Client: What surface of the target does this antibody Fv cover?

Consultant: An acidic stretch of helices and loops, with some hydrophobic patches, on a putative acyl carrier protein from Actinomycetes. All structures and outcomes here are computed, with nothing measured in a lab.

Client: The target is: MSSEFSIDDLKRILAEGAGGENELTGDIEDVAFEDLGYDSLALLETGSRIGREYGVEFEDTAFVDVDTPRDLVDVVNAHLPAHAARG

The starting design is: VH: QVQLVQSGAEVKKPGSSVKVSCKASGYTSTSYKISWVRQAPGQGLEYLGIIFPDSGKANYNEKFKGRVTITADKSTSTAYMELSSLRSEDTAVYYCARRIISPDPSQYFFDVWGQGTMVTVSS VL: DVVMTQSPLSLPVTLGQPASISCRSSQSLEDDFLLNRLYWFQQRPGQSPRRLIYEVSYRDSGVPDRFSGSGSGTDFTLKISRVEAEDVGVYYCMQKRRLQQTFGQGTKLEIK

Here is the predicted structure of the unmutated complex.
């Protein structure tokens, strides 16, 4: 069980939702989601998947000001449950 | 409790360069990107660019591309904005700003601005 | 570049009365589904700017609920339901739909 959420975790979840359509290789952390082909609906769906997998209940406002994959990884890590390691 | 502290006011001659620093303090990082904005006397706000210190990637306003360089030093939590080939219309207050991601679920985002750095370009 | 046009540029208001500031963009700020990349900033006299509203209608922490934002596409509005003395300053809209972020010209709010 992981107590951290990584860019590779995000890439996995995005690929599962988006299929093979979007380019997720290389240094994408600081590329805007819109330039990677993801819109606000895709981000909300991704957040829902992360919440289920990592046991985090996100408010919708958590993702509305997310611009890049790094932003999303940081929001998730800032809100992981304190007891996630005990899982 | 996060503060952005900028370097002091500068007076420059046309054709020279200025480098403004922006140091973060009181801070345990969850987000690290830093934006730069300027404001000429009696005028509105104008975006200069942004840096992502973890990757070193910077994006610039096309108006300033070629004259502005934005860099960061992660070890000192300091970002820099350098503007070259200065002209009188570059006289402005230069601000750095960043968005902070909070672990408090009632407050996901808040904004922090530096105090501003007055740059005066005159002969 | 996306041009942001504010009106009015000067807004004298009686204390306790409502105020409304319009912002129009030269291009739609809406993505395909939910969000418009529109922000509001306040700059009080002698101070650095601060963000008030992100993504059209979401208030930053510590922003009083008398401030509200609305709009979509190319037309956006900032409203103050009851103007207080501390609200004096200049208000800017800003777009982040493109990497070339741009601000409106500003609306100076004054107590008359």
């Amino acid at each position: 069980m992981s107590s951290e959420f990584s860019i590779d975790d995000l890439k996995r979840i995005l690929a599962e939702g988006a299929g093979g359509e979007n380019e997720l290789t290389g240094d994408i952390e600081d590329v805007a989601f819109e330039d990677l082909g993801y819109d606000s609906l895709a981000l909300l769906e991704t957040g829902s998947r992360i919440g289920r997998e990592y046991g985090v209940e996100f408010e919708d406002t958590a993702f509305v000001d997310v611009d890049t994959p790094r932003d999303l990884v940081d929001v998730v890590n800032a809100h992981l449950p304190a007891h996630a390691a005990r899982g | 409790q996060v503060q952005l502290v900028q370097s002091g006011a500068e007076v420059k001659k046309p054709g020279s360069s200025v480098k403004v620093s922006c140091k973060a303090s009181g801070y345990t990082s969850t987000s690290y990107k830093i934006s730069w904005v300027r404001q000429a006397p009696g005028q509105g706000l104008e975006y200069l660019g942004i840096i992502f210190p973890d990757s070193g990637k910077a994006n610039y306003n096309e108006k300033f591309k070629g004259r502005v360089t934005i860099t960061a030093d992660k070890s000192t939590s300091t970002a820099y904005m350098e503007l070259s080939s200065l002209r009188s219309e570059d006289t402005a207050v230069y601000y750095c700003a960043r968005r902070i991601i909070s672990p408090d679920p009632s407050q996901y985002f808040f904004d922090v601005w530096g105090q501003g750095t007055m740059v005066t370009v005159s002969s | 570049d996306v041009v942001m046009t504010q009106s009015p540029l000067s807004l004298p208001v009686t204390l306790g009365q409502p105020a409304s500031i319009s912002c129009r963009s030269s291009q739609s700020l809406e993505d395909d589904f939910l969000l418009n990349r529109l922000y509001w900033f306040q700059q009080r006299p002698g101070q650095s700017p601060r963000r008030l509203i992100y993504e059209v209608s979401y208030r930053d922490s510590g922003v009083p609920d008398r401030f509200s934002g609305s709009g979509s596409g190319t037309d956006f509005t900032l409203k103050i339901s009851r103007v207080e003395a501390e609200d004096v300053g200049v208000y800017y809209c800003m777009q982040k739909r493109r990497l070339q972020q741009t601000f409106g010209q500003g609306t100076k709010l004054e107590i008359k």

Consultant: Numbering runs sequentially along each chain. H: and L: mark the binder's heavy and light chains, and target residues have no prefix.

Client: What does H:Thr30→Pro + L:Leu34→Lys do?

Consultant: H:Thr30 grazes Asp74, and L:Leu34 brushes Ser40 and Leu44. Predicted binding is weaker than for the start. No reliable pose emerges, so contacts cannot explain why.

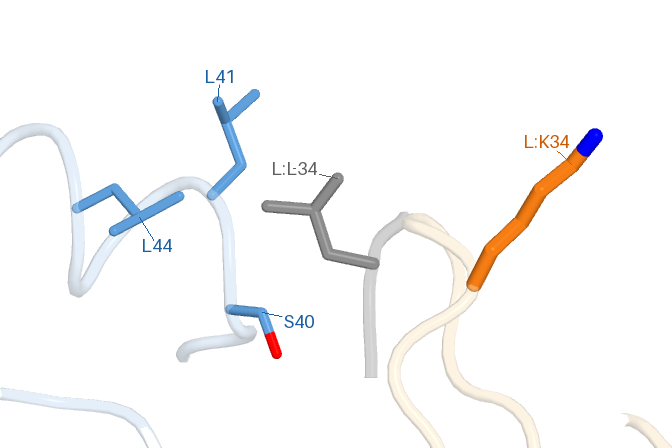
L:Leu34→Lys near Ser40, Leu41 and Leu44, with the old side chain gray, the new one orange and target residues blue. These views use one predicted model apiece and draw its polar contacts as dashes; the text follows the consensus of the predictions, so the two can differ.

Client: And H:Phe52→Arg + H:Arg99→Tyr?

Consultant: H:Phe52 rests against Asp30, while H:Arg99 in CDR-H3 forms salt bridges with Asp65, Asp67 and Asp71. This variant is predicted to bind far worse. Its pose is uncertain, but removing a positive charge from that acidic cluster may contribute.

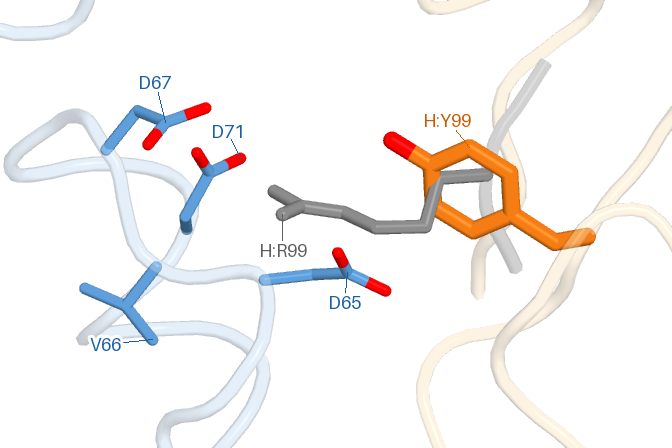
H:Arg99→Tyr with Asp65, Val66, Asp67 and Asp71.

Client: What about L:Leu29→Val?

Consultant: This CDR-L1 leucine has no lasting target contact. Predicted binding is stronger, making this the best design so far. Valine makes no steady contact either, but in CDR-L3, L:Arg98 gains packing and a backbone hydrogen bond with Glu34, and L:Leu99 meets Ala32. The smaller side chain may let neighboring loops settle differently.

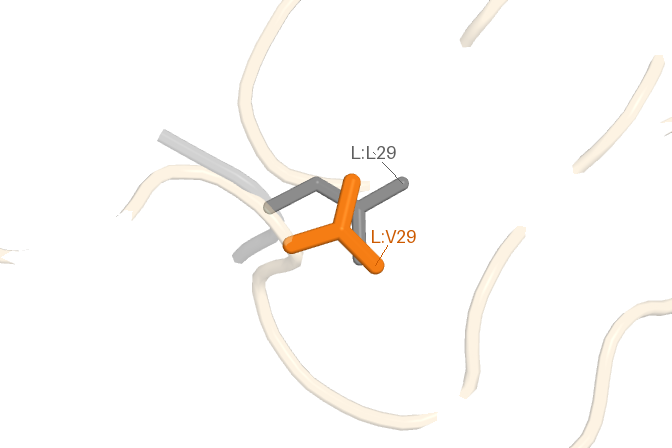
L:Leu29→Val, with no target residue close enough to show.

Client: Building on that, H:Lys33→His + H:Phe109→Lys?

Consultant: H:Lys33 in CDR-H1 pairs with Asp67 and Asp71, and H:Phe109 in CDR-H3 lies against Asp65, Val66, Asp71 and Val75. The result is a poorer predicted binder. Histidine only skims Asp71, and the new lysine hydrogen-bonds to the Val64 backbone. Lost salt bridges, lost aromatic packing or both could be responsible.

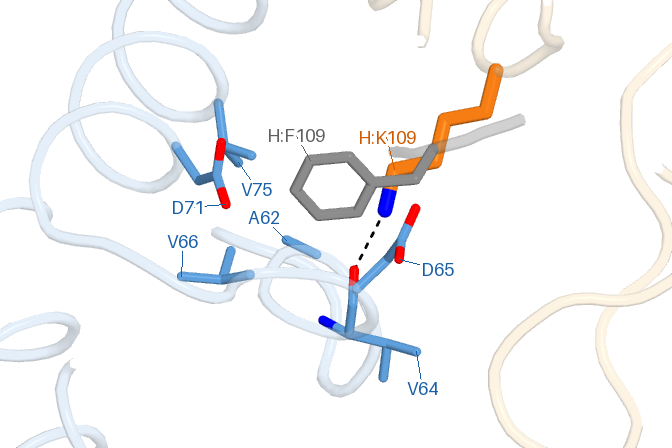
H:Phe109→Lys among Val64, Asp65, Val66, Asp71 and Val75.

Client: How does H:Ser55→Glu fare?

Consultant: The serine, in CDR-H2, hydrogen-bonds to Asp30. The variant is predicted to bind worse. Glutamate finds no stable partner, probably because it is longer and shares the aspartate's charge.

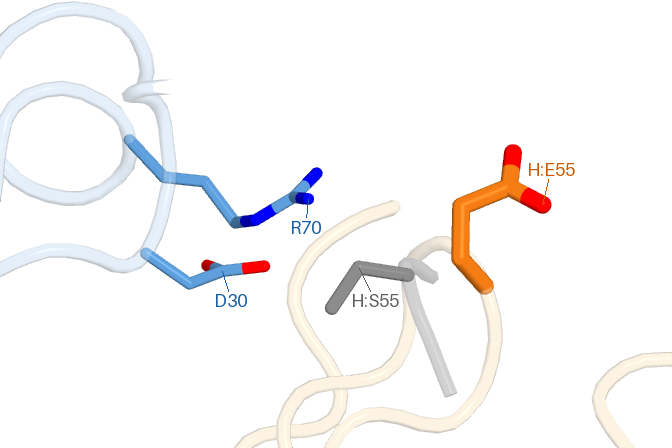
H:Ser55→Glu near Asp30 and Arg70.

Client: And H:Pro103→Tyr + L:Lys96→Gln?

Consultant: The H:Pro103 backbone hydrogen-bonds to His79, and L:Lys96 in CDR-L3 forms a salt bridge with Asp67. Predicted binding is much weaker. Tyrosine leans on Ala78, glutamine keeps only a hydrogen bond to Asp67, and H:Tyr108 loses Glu59 and Ala62. Both the missing charge and a looser CDR-H3 are plausible causes.

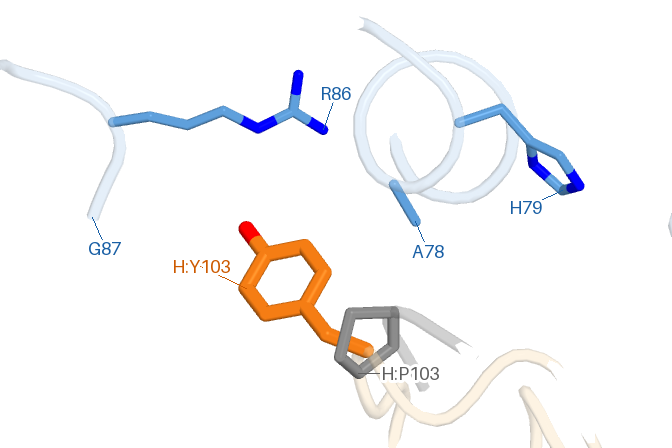
H:Pro103→Tyr beside Ala78 and His79.

Client: What happens with H:Pro105→Thr + L:Phe33→His?

Consultant: H:Pro105 lightly touches Glu59 and His79, and L:Phe33 sits against Ser40. Predicted binding is about the same, so neither mutation is kept. Threonine has no steady contact, while histidine hydrogen-bonds to Asp39 and contacts Leu41. Losses in CDR-H3, at Glu59 and Val66, may offset those gains.

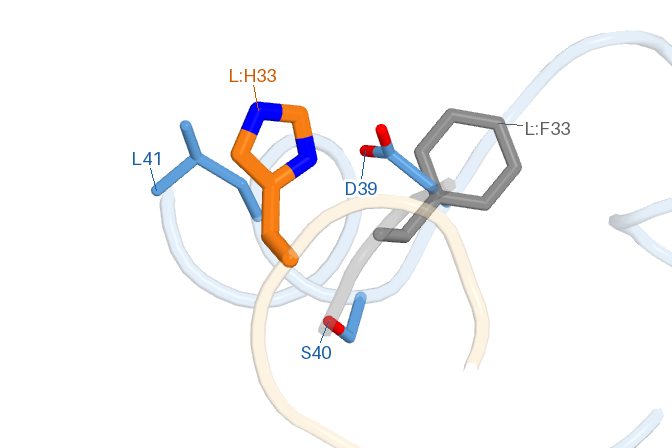
L:Phe33→His near Asp39, Ser40 and Leu41, with the old binder overlaid on the new pose.

Client: And H:Thr30→Lys + L:Glu55→Asp?

Consultant: H:Thr30 just reaches Asp74, and L:Glu55 in CDR-L2 rests on Val64. The prediction hardly moves, and the pair is left out. Lysine pairs with Glu4. Aspartate keeps Val64 and hydrogen-bonds to the Asp65 backbone, but sits near that residue's negative charge, which may cancel the benefit.

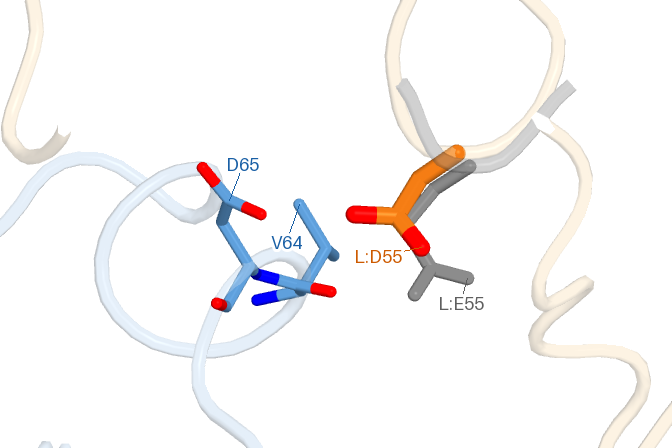
L:Glu55→Asp beside Val64 and Asp65.

Client: What about H:Phe109→Lys + L:Lys96→Arg?

Consultant: The phenylalanine covers the patch around Val66 and Val75, and L:Lys96 pairs with Asp67. This is a far poorer predicted binder. Arginine bridges Asp65 and Asp67, but H:Lys109 scarcely reaches Ala62 and Asp65. Both variants carrying H:Lys109 lose ground, suggesting that the ring matters, although neither isolates it.

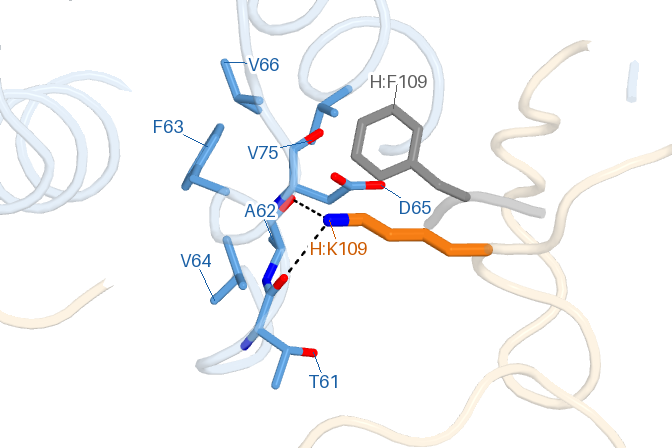
H:Phe109→Lys with Ala62, Asp65, Val66 and Val75.

Client: And L:Arg98→Trp?

Consultant: The arginine lies along Glu34 and Asp35, with a backbone hydrogen bond to the first and a salt bridge to the second. The variant is predicted to bind far worse. Tryptophan holds no steady contact, and L:Leu99 loses Ala32. This acidic edge appears to prefer a flexible cation to a bulky ring.

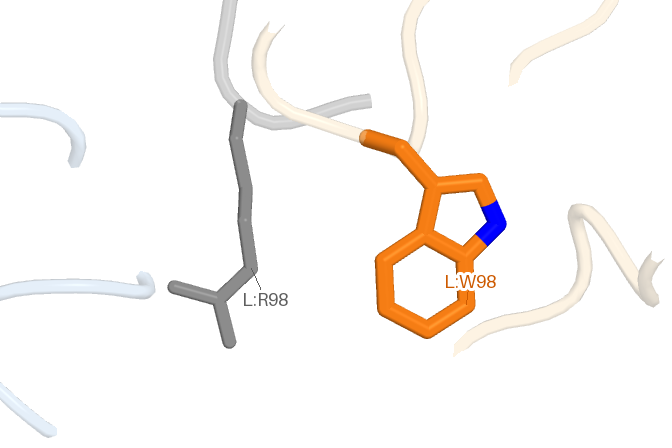
L:Arg98→Trp, with the old binder overlaid on the new pose and no target residue close enough to show.

Client: How about H:Tyr108→Ile + L:Leu99→Tyr?

Consultant: H:Tyr108 spans Phe58, Glu59, Ala62, Val75 and His79 and hydrogen-bonds to the Glu59 backbone. L:Leu99 touches Ala32 and Asp67. Here predicted binding is weaker. Isoleucine retains only Val75 and His79, while the new tyrosine meets Ala32 and Thr68. Isoleucine's shorter reach and lack of a hydroxyl may be the cost.

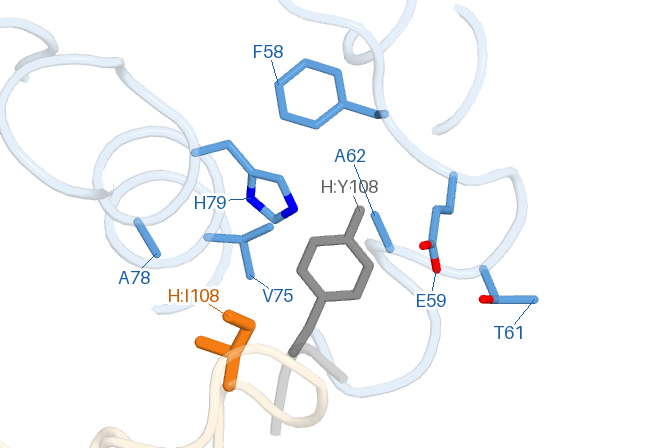
H:Tyr108→Ile among Phe58, Glu59, Ala62, Val75 and His79.

Client: And H:Asp111→Leu + L:Leu35→Phe?

Consultant: H:Asp111 in CDR-H3 has no regular target contact, and L:Leu35 in CDR-L1 touches Ser40 and Val64. The variant is predicted to bind better and becomes the best design so far. Phenylalanine adds Leu44 and Phe63, and H:Leu111 stays uninvolved, though H:Arg99 loses its bridge to Asp67. Filling a hydrophobic patch could help, as could shedding a negative charge against an acidic target.

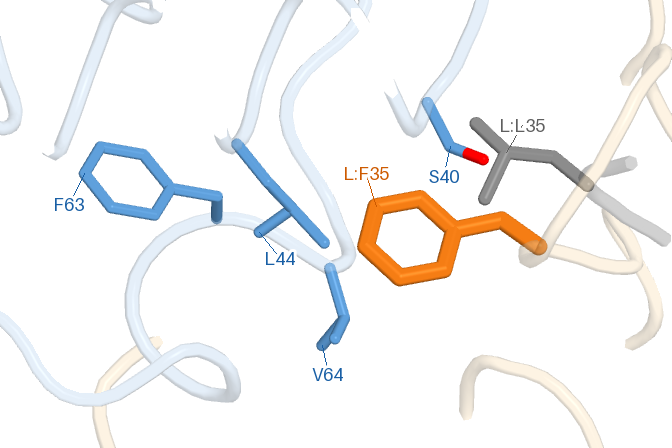
L:Leu35→Phe with Ser40, Leu44, Phe63 and Val64.

Client: From there, L:Arg98→Tyr + L:Leu99→Trp?

Consultant: L:Arg98 holds Glu34 and Asp35, and L:Leu99 contacts Ala32, Asp67 and Thr68. Predicted binding is far weaker, with no dependable pose. That fits a need for the arginine, though the tryptophan may also hurt.

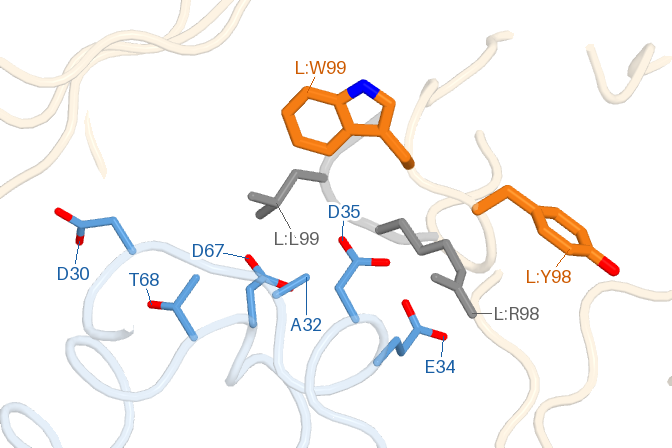
L:Arg98→Tyr + L:Leu99→Trp near Ala32, Glu34, Asp35 and Asp67, overlaid on the earlier design's pose.

Client: What does L:Phe33→Glu + L:Tyr58→Ile do?

Consultant: L:Phe33 now lies against Asp39 and Leu41, and L:Tyr58 in CDR-L2 against Thr61 and Val64. This is a better predicted binder and the new best design so far. Glutamate hydrogen-bonds to the side chain and backbone of Ser40, taking over from L:Asp31, while isoleucine keeps only Thr61. Glutamate may suit the start of that helix, where backbone amides welcome a carboxylate, but the two mutations' effects cannot be separated.

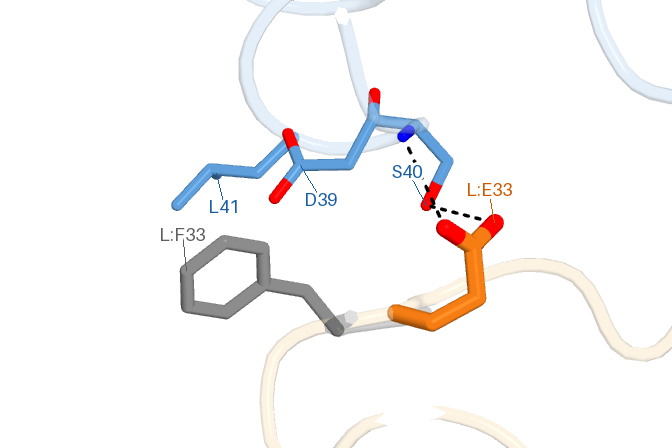
L:Phe33→Glu beside Asp39, Ser40 and Leu41.

Client: On that design, H:Lys33→Arg + L:Leu34→Ile?

Consultant: H:Lys33 bridges Asp67 and Asp71. L:Leu34 touches Leu41, and its backbone hydrogen-bonds to Ser40. Predicted binding is essentially unchanged, so the pair is not carried forward. These contacts all persist, and isoleucine adds Leu44, apparently to little effect.

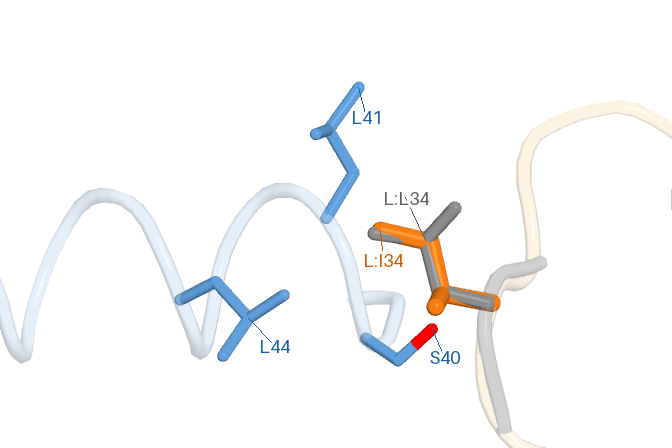
L:Leu34→Ile with Ser40, Leu41 and Leu44.

Client: And H:Lys33→Arg alone?

Consultant: The lysine again starts out paired with Asp67 and Asp71. The variant is predicted to bind about equally well, and lysine stays. Arginine makes the same salt bridges, so charge seems to matter more here than shape.

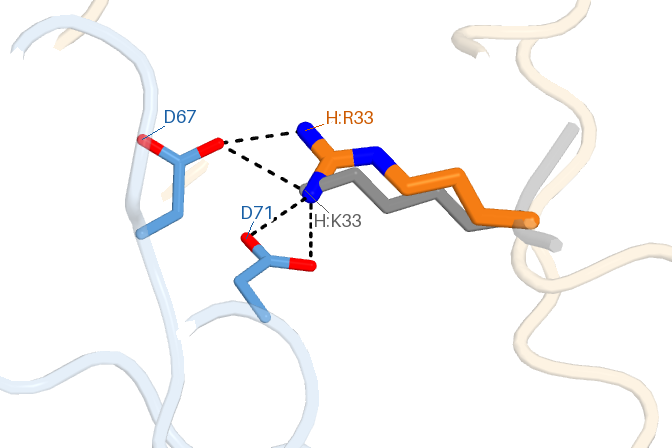
H:Lys33→Arg with Asp67 and Asp71.

Client: Which design is best overall?

Consultant: The one carrying L:Leu29→Val + H:Asp111→Leu + L:Leu35→Phe + L:Phe33→Glu + L:Tyr58→Ile, which is predicted to bind far better than the start and has a confidently modelled interface.

Its sequence is: VH: QVQLVQSGAEVKKPGSSVKVSCKASGYTSTSYKISWVRQAPGQGLEYLGIIFPDSGKANYNEKFKGRVTITADKSTSTAYMELSSLRSEDTAVYYCARRIISPDPSQYFFLVWGQGTMVTVSS VL: DVVMTQSPLSLPVTLGQPASISCRSSQSVEDDELFNRLYWFQQRPGQSPRRLIYEVSIRDSGVPDRFSGSGSGTDFTLKISRVEAEDVGVYYCMQKRRLQQTFGQGTKLEIK

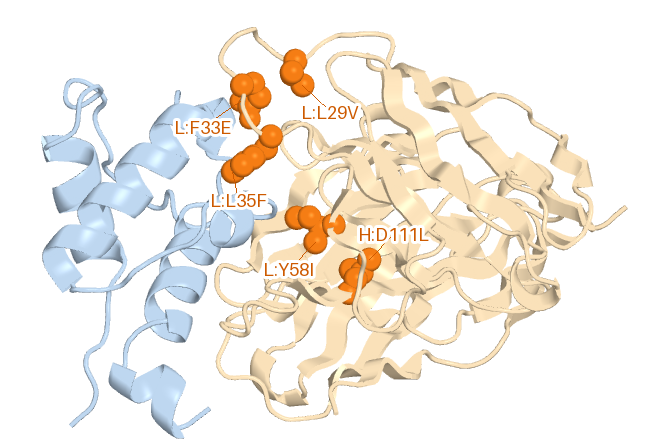
The whole final complex, with the target pale blue, the binder pale orange and side chains that differ from the start as orange spheres.

Client: So what does this target want from a binder?

Consultant: The predictions favor positive side chains facing its acids: H:Lys33, H:Arg99 and L:Lys96 at the cluster of Asp65, Asp67 and Asp71, and L:Arg98 at Glu34 and Asp35. Arginine serves as well as lysine at H:33. They also favor aromatic rings at H:108, H:109 and L:35 over the surface around Ala62, Val75, Phe63 and Leu44. Serine suits H:55, valine suits L:29, and Ser40 accommodates a hydrogen-bond acceptor such as L:Glu33.

They argue against aromatics at L:98, glutamate facing Asp30, stripping the positive charges from the acidic cluster, and replacing the CDR-H3 rings at H:108 and H:109. The evidence is cleanest at L:29, L:98, H:33 and H:55, where single mutations isolate the effect, while the rest is inferred from pairs.